# Side-chain variation in an antibody Fv against the UPF0251 protein GX581_04255

The target is the UPF0251 protein GX581_04255 from Clostridia, possibly a single domain of it: MSRPRKFRKVCQMPDNSRFGPLDAPEGINDYVNMTVDEYETIRLIDLEGFNQEECAQQMNVARTTVQGIYVNARRKLAESLVEGKGLLIDGGEYTLCEEADDVCGPGCRRRRRGQGGNHRRGR

The starting binder is an antibody Fv: VH: EVQLVESGGGLVQPGGSLRLSCAASGFTFSDYSMNWVRQAPGKGLEWVSWIHSDGSFTVYADSVKGRFTISRDNAKNSLSLQMNSLRDEDTAVYYCARFGPLDAGWGMDVWGQGTTVTVSS VL: DIQMTQSPSSVSASVGDRVTITCRASQGVTDGLAWYQQKPGKAPKFLILAASNLYSGVPSRFSGSGSGTDFTLTISSLQPEDFATYYCLQRYLSPFTFGGGTKVEIK

Modelled complex:
Amino acid sequence: MSRPRKFRKVCQMPDNSRFGPLDAPEGINDYVNMTVDEYETIRLIDLEGFNQEECAQQMNVARTTVQGIYVNARRKLAESLVEGKGLLIDGGEYTLCEEADDVCGPGCRRRRRGQGGNHRRGR
Amino acid sequence: EVQLVESGGGLVQPGGSLRLSCAASGFTFSDYSMNWVRQAPGKGLEWVSWIHSDGSFTVYADSVKGRFTISRDNAKNSLSLQMNSLRDEDTAVYYCARFGPLDAGWGMDVWGQGTTVTVSS
Amino acid sequence: DIQMTQSPSSVSASVGDRVTITCRASQGVTDGLAWYQQKPGKAPKFLILAASNLYSGVPSRFSGSGSGTDFTLTISSLQPEDFATYYCLQRYLSPFTFGGGTKVEIK
Repeated sequence: MSRPRKFRKVCQMPDNSRFGPLDAPEGINDYVNMTVDEYETIRLIDLEGFNQEECAQQMNVARTTVQGIYVNARRKLAESLVEGKGLLIDGGEYTLCEEADDVCGPGCRRRRRGQGGNHRRGR
Repeated sequence: EVQLVESGGGLVQPGGSLRLSCAASGFTFSDYSMNWVRQAPGKGLEWVSWIHSDGSFTVYADSVKGRFTISRDNAKNSLSLQMNSLRDEDTAVYYCARFGPLDAGWGMDVWGQGTTVTVSS
Repeated sequence: DIQMTQSPSSVSASVGDRVTITCRASQGVTDGLAWYQQKPGKAPKFLILAASNLYSGVPSRFSGSGSGTDFTLTISSLQPEDFATYYCLQRYLSPFTFGGGTKVEIK
């Protein structure tokens, strides 16, 4: 029996796990659930500009796996925005990248080296 | 071994209150989001509530919103469900269950044995 | 809220039979669907994540398929230990909702 599938490599947990319309007069009751690996495909492809093959190499999965995750992530993001629902980031089939091993790839360095003079205590 | 154990079930009159507890062991409790799921006698499963791993956010089924409060104490590895204004239809076995973040990312991979709540005059 | 409709509500089958259970969502849920097995007097047991992926330790005779609104759980060769009730659960949109269950009886 072959092993099922790979866990998606994710650079780090998102800084924020909840998003929603600031205009919601009675608060947010409905949350669309986006997984952490889905969030990562949005970050790598739509923010960092990776194509799907580059994203797949970064996440250590097949390109067709990225295509499926990304399509689902985009639908969830659109439903949250268009229908005014919350977005909750939790769960998924992922493993966090170990920075000490230098196996994380180029997509994992942006936040820590984004701007000089960041507010990190390590001054 | 990974284990969840519920307690606090019992008989209560309509309008009354109960607090259920779930003790977790064998894993790092603070890494996992948690659920309550219930099952009325002879009926199917009903999801009741969910709480984020750090306790900062909660979601409820419409049938219990405003009456039930899910909470967790990560220092004590415990999950709680405060049930107020109980009704006959709240009679059920109540399970606690964790969502798994790795090889079980869409599923509740560990469940307790359940605790029985009976709401009856 | 997303309604999950399971069918059939029950099925009688013999050991060795192929059993198919369906779950239909009232709106698209992507692959945000899981399957659970519950034996009488026991807590549910997780079987399938992301509509089609077997959870660790689940026998290969179980399989899941589908995306969007239509999902299927198949047991390719029913075994005596598969006598149970099966539930689907969507985790796409809160509140999360179970299907009504399908009871598999061995006859």

The site combines target strands (Tyr31 to Asn33, Leu88 to Asp90), helices carrying Glu38, Asn72, Lys76 and Glu79, and loops bearing Arg5, Phe7 and Glu93. VL CDR3 pairs its backbone with the first strand, VH CDR2 covers Leu88, VL CDR1 meets Asn72, and VH CDR3 reaches Phe7. Binder residues are marked VH or VL throughout, and unmarked residues belong to the target. Numbering is sequential along each chain.

All structures and binding outcomes here are computed, and experiments might show something different. Each trial modifies the incumbent, the best design so far, and is compared with it.

## VL threonine 30 to glutamate

In CDR1, VL Thr30 rests against Asn72. Replacing it with glutamate gives a much poorer predicted binder, which cannot be placed reliably on the target. The longer, charged side chain may fit this helical surface less well than compact threonine.

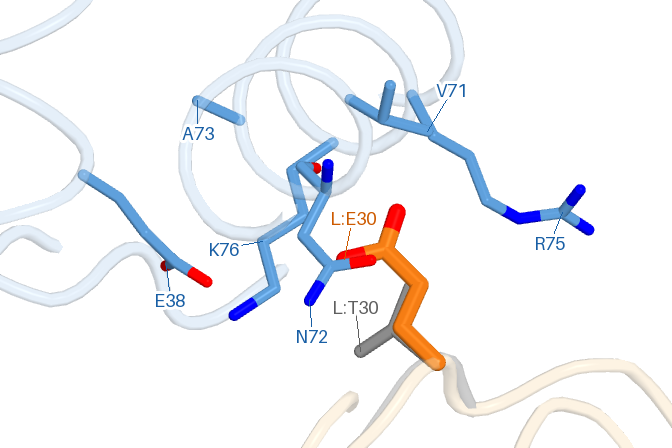
VL threonine 30 (gray) to glutamate (orange), overlaid on the incumbent's pose, with target Glu38, Asn72, Arg75 and Lys76 in blue. Throughout, dashed lines are the polar contacts of just the one model drawn; only those that persist from model to model count as bonds in the text.

## VH aspartate 103 to leucine

VH Asp103, in CDR3, lies against Phe7. The leucine variant is a poorer predicted binder, and its position on the target is uncertain. Although leucine might seem a natural partner for a phenyl ring, Phe7 sits in a basic segment that may prefer an acidic neighbour.

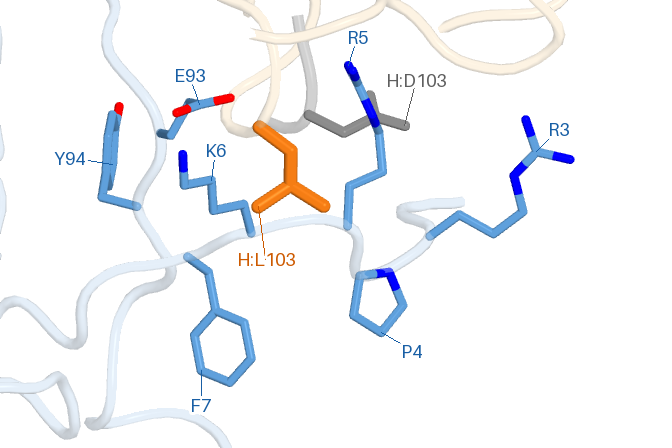
VH aspartate 103 to leucine, with target Arg3, Arg5, Lys6 and Phe7.

## VL asparagine 53 to serine

VL Asn53 contacts Arg5 from CDR2. With serine, the design is a comparable predicted binder, and the incumbent stays. Serine keeps the contact and adds a hydrogen bond to Arg5, which suggests that either small polar residue serves here.

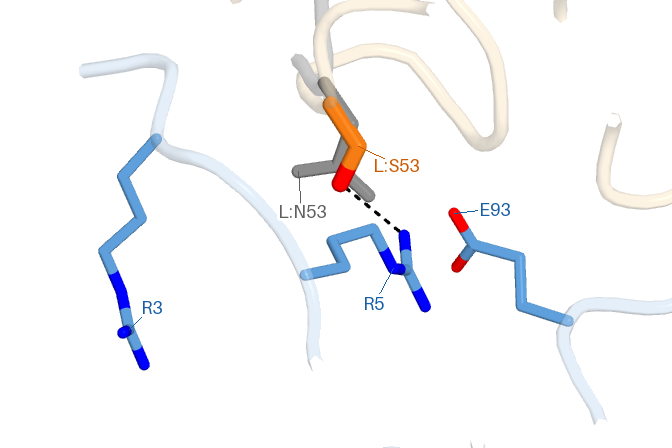
VL asparagine 53 to serine, with target Arg3, Arg5 and Glu93.

## VL threonine 30 to asparagine

This trial exchanges VL Thr30, the neighbour of Asn72, for a neutral amide. The result is a far poorer predicted binder with no dependable bound geometry. Charge alone therefore seems unable to explain both substitutions at this position; the size or branched shape of threonine may matter.

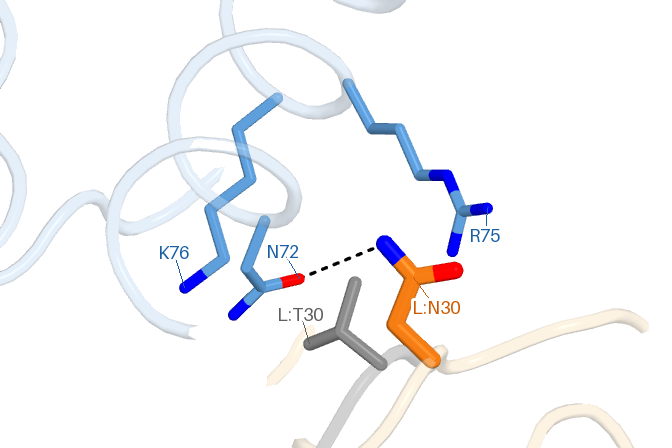
VL threonine 30 to asparagine, with target Asn72, Arg75 and Lys76.

## VH tryptophan 50 to valine and VL serine 94 to phenylalanine

VH Trp50, in CDR2, covers Leu88, while VL Ser94, in CDR3, hydrogen bonds to the Tyr31 backbone through both its main chain and its hydroxyl. Changing the two together yields a much poorer predicted binder whose placement is unresolved. Lost packing on Leu88, or the exchange of a hydroxyl for a bulky ring, could be responsible, and this trial cannot separate them.

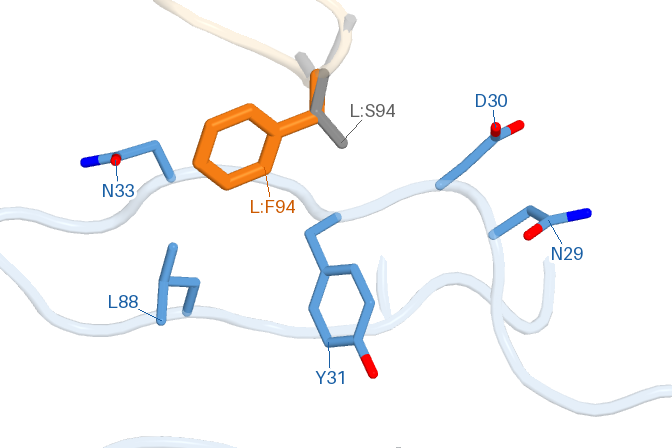
VL serine 94 to phenylalanine, overlaid on the incumbent's pose, with target Tyr31, Asn33 and Leu88.

## VL serine 94 to tyrosine

Here VL Ser94 changes alone, with a phenol replacing the small side chain that bonds to the Tyr31 backbone. The variant is a better predicted binder and becomes the incumbent.

VL Tyr94 preserves the main-chain bond and lays its ring against Tyr31, Asn33 and Leu88. Elsewhere, VH Trp106 gains contact with Gly92 and VL Leu49 with Arg5, while VL Tyr92 loses contact with Val32. The benefit probably comes from a ring that spans two target strands without disturbing the backbone pairing.

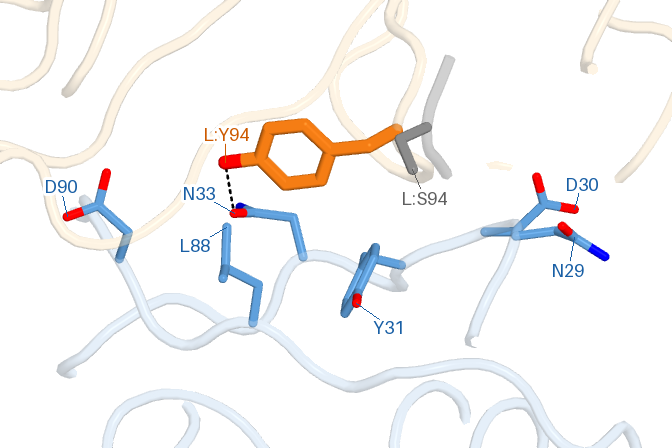
VL serine 94 to tyrosine, with target Tyr31, Asn33, Leu88 and Asp90.

## VH serine 53 to lysine

VH Ser53, in CDR2, has no persistent partner on the target. Lysine leaves the design about as good a predicted binder as before, and is not carried forward. It finds no partner either, which may explain the indifference, and the loss of contact between VL Leu49 and Arg5 has little apparent cost.

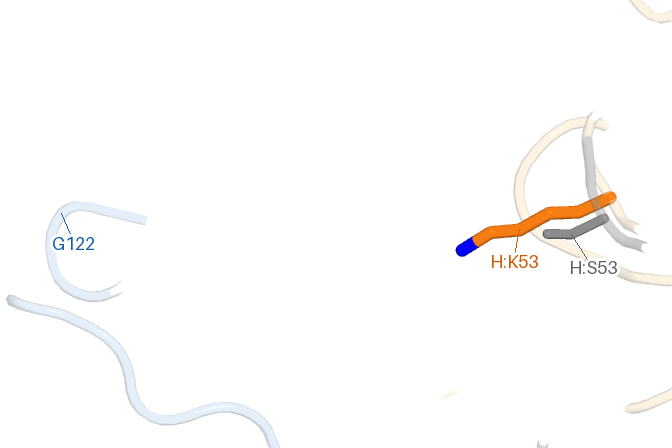
VH serine 53 to lysine, with target Gly122.

## VL tyrosine 92 to lysine

VL Tyr92, in CDR3, pairs its backbone with Asn33, lies along Lys76 and Glu79, and hydrogen bonds to the latter. Lysine makes the design a far poorer predicted binder. The backbone bond survives and a salt bridge forms with Glu79, but the ring's packing disappears. VL Gln27 also loses its bond to Glu79 and VL Leu93 its contact with Asp30, while VL Leu54 gains one with Ser2. A complementary charge apparently cannot replace the fit of tyrosine against this helix.

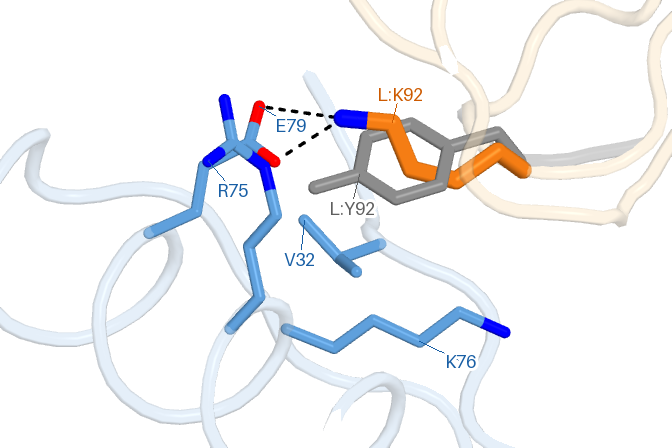
VL tyrosine 92 to lysine, with target Val32, Lys76 and Glu79.

## VH histidine 52 to leucine and VL tyrosine 94 to serine

VH His52, in CDR2, only grazes Ser17, whereas VL Tyr94 contacts Tyr31, Asn33 and Leu88. The double variant is a poorer predicted binder. VH Leu52 remains marginal, and VL Ser94 retains the backbone bond without the ring contacts, although VL Tyr92 regains Val32. Given the earlier single change at VL position 94, removal of the tyrosine is the likelier cause.

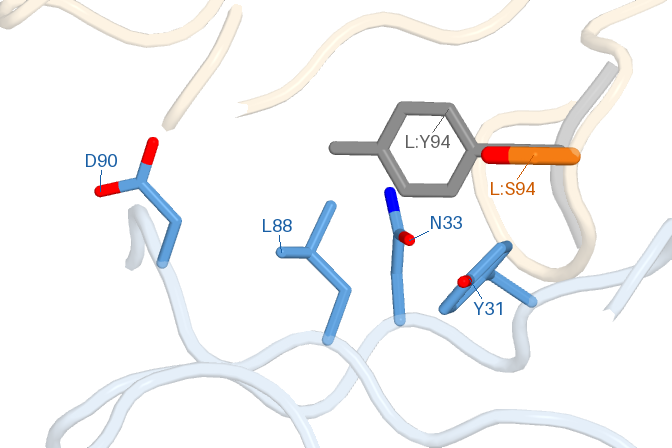
VL tyrosine 94 to serine, with target Tyr31, Asn33 and Leu88.

## VH phenylalanine 57 to serine and VL aspartate 31 to alanine

VH Phe57, in CDR2, sits against Arg18, Tyr31 and Leu88. VL Asp31, in CDR1, hydrogen bonds to Asn72 near the like charge of Glu38. Shortening both produces a much poorer predicted binder with no well-defined binding mode. Any relief of repulsion seems outweighed by losing the aromatic packing, the hydrogen bond or both.

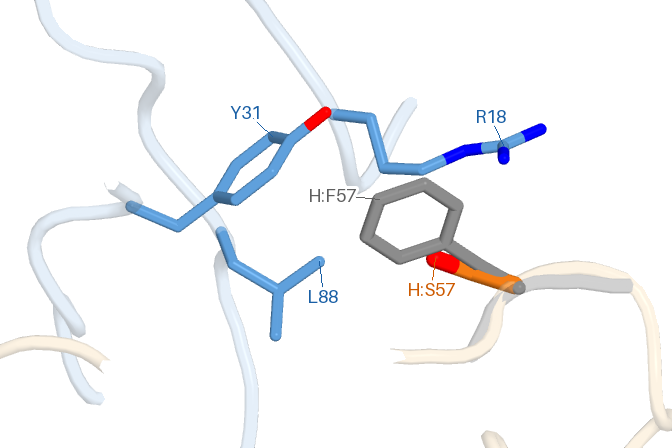
VH phenylalanine 57 to serine, overlaid on the incumbent's pose, with target Arg18, Tyr31 and Leu88.

## VH phenylalanine 57 to methionine and VL leucine 93 to valine

These changes retain hydrophobic character at VH Phe57, beside Arg18, Tyr31 and Leu88, and at VL Leu93, which lies along Asp30, Tyr31 and Val32. A far poorer predicted binder results, and its contacts cannot be assigned with confidence. Shape probably matters at one or both positions, though neither change is tested alone.

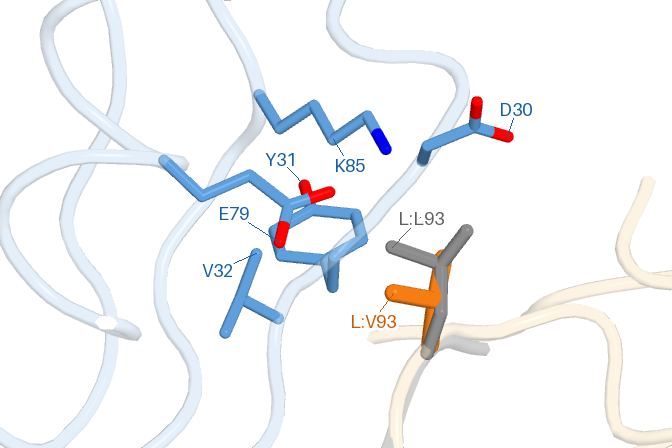
VL leucine 93 to valine, with target Asp30, Tyr31, Val32 and Lys85.

## VL tyrosine 92 to tryptophan

Tryptophan offers a larger aromatic system where VL Tyr92 meets Lys76 and Glu79. This variant is a much poorer predicted binder and lacks a settled orientation on the target. Aromaticity alone appears insufficient: the indole may be too bulky, and it has no hydroxyl to offer Glu79.

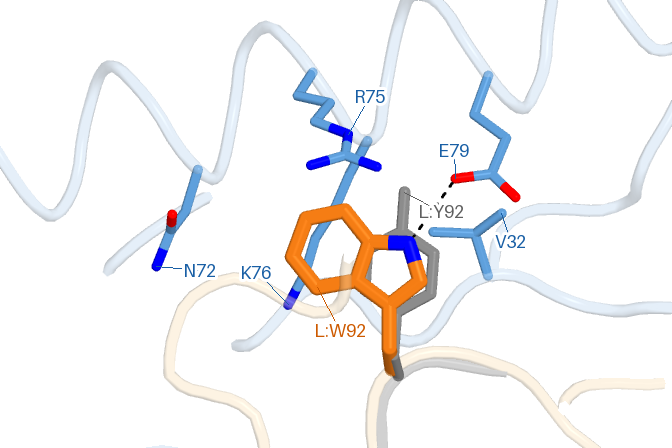
VL tyrosine 92 to tryptophan, with target Val32, Asn72, Lys76 and Glu79.

## VL tyrosine 92 to arginine

Arginine puts a flat, cationic group in place of the VL Tyr92 ring beside Lys76 and Glu79. Again the design is a far poorer predicted binder, without a trustworthy modelled complex. Together, the three replacements suggest that this position needs tyrosine's particular combination of ring size and hydroxyl.

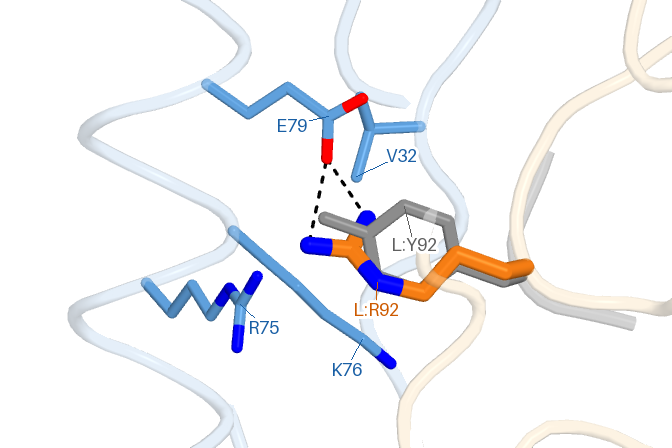
VL tyrosine 92 to arginine, with target Arg75, Lys76 and Glu79.

## VH tryptophan 50 to valine

VH Trp50, which covers Leu88, now changes by itself. Valine gives a much poorer predicted binder that cannot be positioned reliably, probably because it is too short to replace the indole surface. This change could thus account for the earlier paired result, leaving the effect of VL Phe94 unknown.

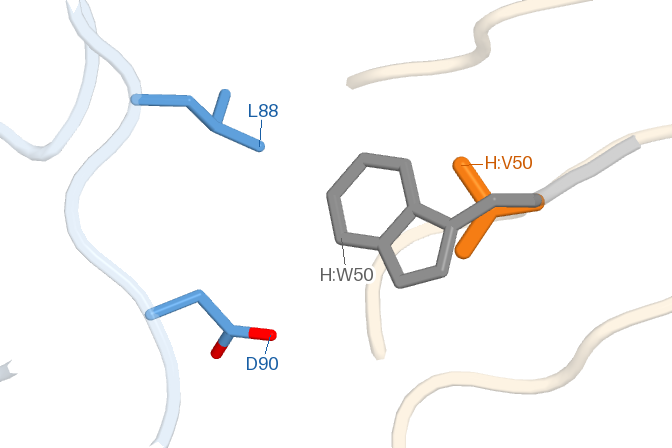
VH tryptophan 50 to valine, overlaid on the incumbent's pose, with target Leu88 and Asp90.

## VH proline 101 to arginine and VL glycine 32 to aspartate

Neither VH Pro101, in CDR3, nor VL Gly32, in CDR1, makes sustained contact with the target. With both changed, the design is a much better predicted binder and becomes the incumbent.

VH Arg101 forms a salt bridge with Glu99, and VL Asp32 forms another with Lys76. These pairings plausibly outweigh the approach of VL Asp32 to the acidic Glu38 and the loss of contact between VH Trp106 and Gly92. Replacing proline and glycine may also alter loop flexibility. The share of each change remains unknown.

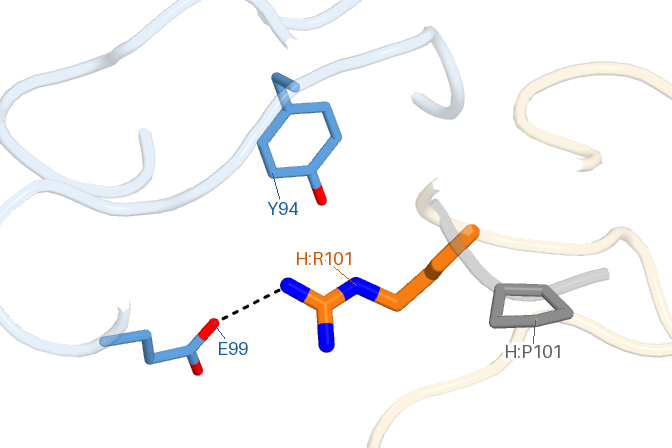
VH proline 101 to arginine, with target Tyr94 and Glu99.

## VL threonine 30 to glutamate and VL leucine 49 to tyrosine

VL Thr30 still touches Asn72, and the framework residue VL Leu49 contacts Arg5 and Glu93. The combination is a poorer predicted binder than the new incumbent.

VL Glu30 extends along Asn72, Arg75 and Lys76 but comes close to Glu38. VL Tyr49 contacts and hydrogen bonds to Glu93 while leaving Arg5. Although VL Leu93 gains Lys85, VL Asp31 loses its bond to Asn72 and VL Arg91 its salt bridge with Asp90. A longer acid may crowd an already acidic loop, consistent with the earlier preference for threonine, but the framework change could also contribute.

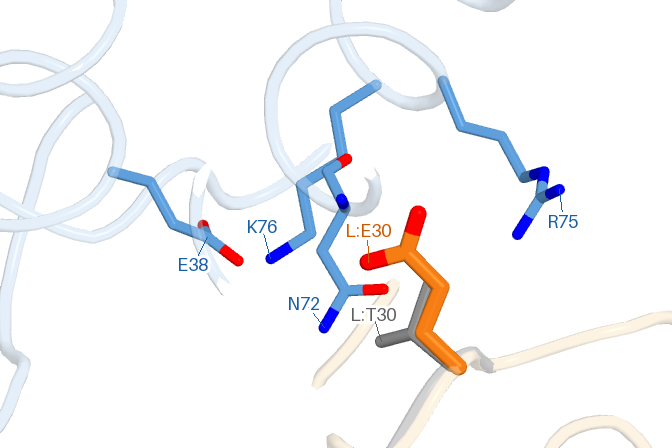
VL threonine 30 to glutamate, with target Glu38, Asn72, Arg75 and Lys76.

## VH serine 56 to threonine and VL arginine 91 to valine

VH Ser56, in CDR2, has no stable target contact, while VL Arg91, in CDR3, pairs with Asp90. Changing both leaves a far poorer predicted binder. VH Thr56 remains unengaged, and VL Val91 makes a backbone hydrogen bond to Asn33 but cannot form the salt bridge. VL Tyr94 loses a hydrogen bond to Asn33, and VL Leu93 gains contact with Lys85. Loss of the arginine is the more plausible cause, though it is not isolated.

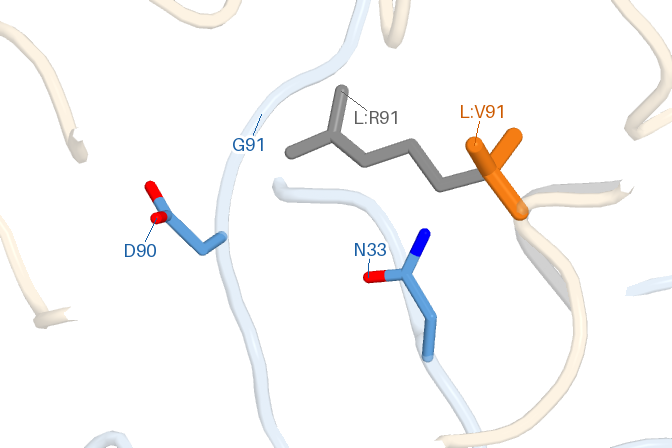
VL arginine 91 to valine, with target Asn33, Asp90 and Gly91.

## The resulting design and the preferences of the site

The best design of the series carries VL serine 94 to tyrosine, VH proline 101 to arginine and VL glycine 32 to aspartate, and is a far better predicted binder than the start, with a confidently modelled interface.

Its sequence is: VH: EVQLVESGGGLVQPGGSLRLSCAASGFTFSDYSMNWVRQAPGKGLEWVSWIHSDGSFTVYADSVKGRFTISRDNAKNSLSLQMNSLRDEDTAVYYCARFGRLDAGWGMDVWGQGTTVTVSS VL: DIQMTQSPSSVSASVGDRVTITCRASQGVTDDLAWYQQKPGKAPKFLILAASNLYSGVPSRFSGSGSGTDFTLTISSLQPEDFATYYCLQRYLYPFTFGGGTKVEIK

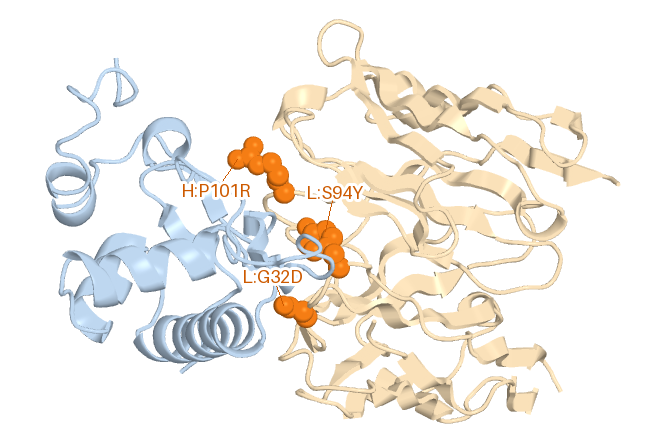
The final complex, with the target pale blue, the binder pale orange and the side chains that differ from the start as orange spheres.

The predictions favor an interface built around VL CDR3, with its backbone paired to Tyr31 and Asn33. They favor tyrosine at VL position 92 against Lys76 and Glu79, another at VL position 94 across the strands, and the large ring of VH Trp50 over Leu88. Paired changes give less direct support for keeping VH Phe57 and VL Leu93.

Around this centre, the predictions favor complementary charges, also on the evidence of paired changes: VL Arg91 for Asp90, VH Arg101 for Glu99 and VL Asp32 for Lys76. Compact VL Thr30 is preferred beside Asn72, as is acidic VH Asp103 beside the basic segment around Phe7. Position 53 in either VH or VL tolerates the substitution tried.

The predictions disfavor shrinking the central aromatic residues, lengthening VL Thr30, or trading a well-fitted tyrosine for greater bulk or a charge, even one that forms a salt bridge.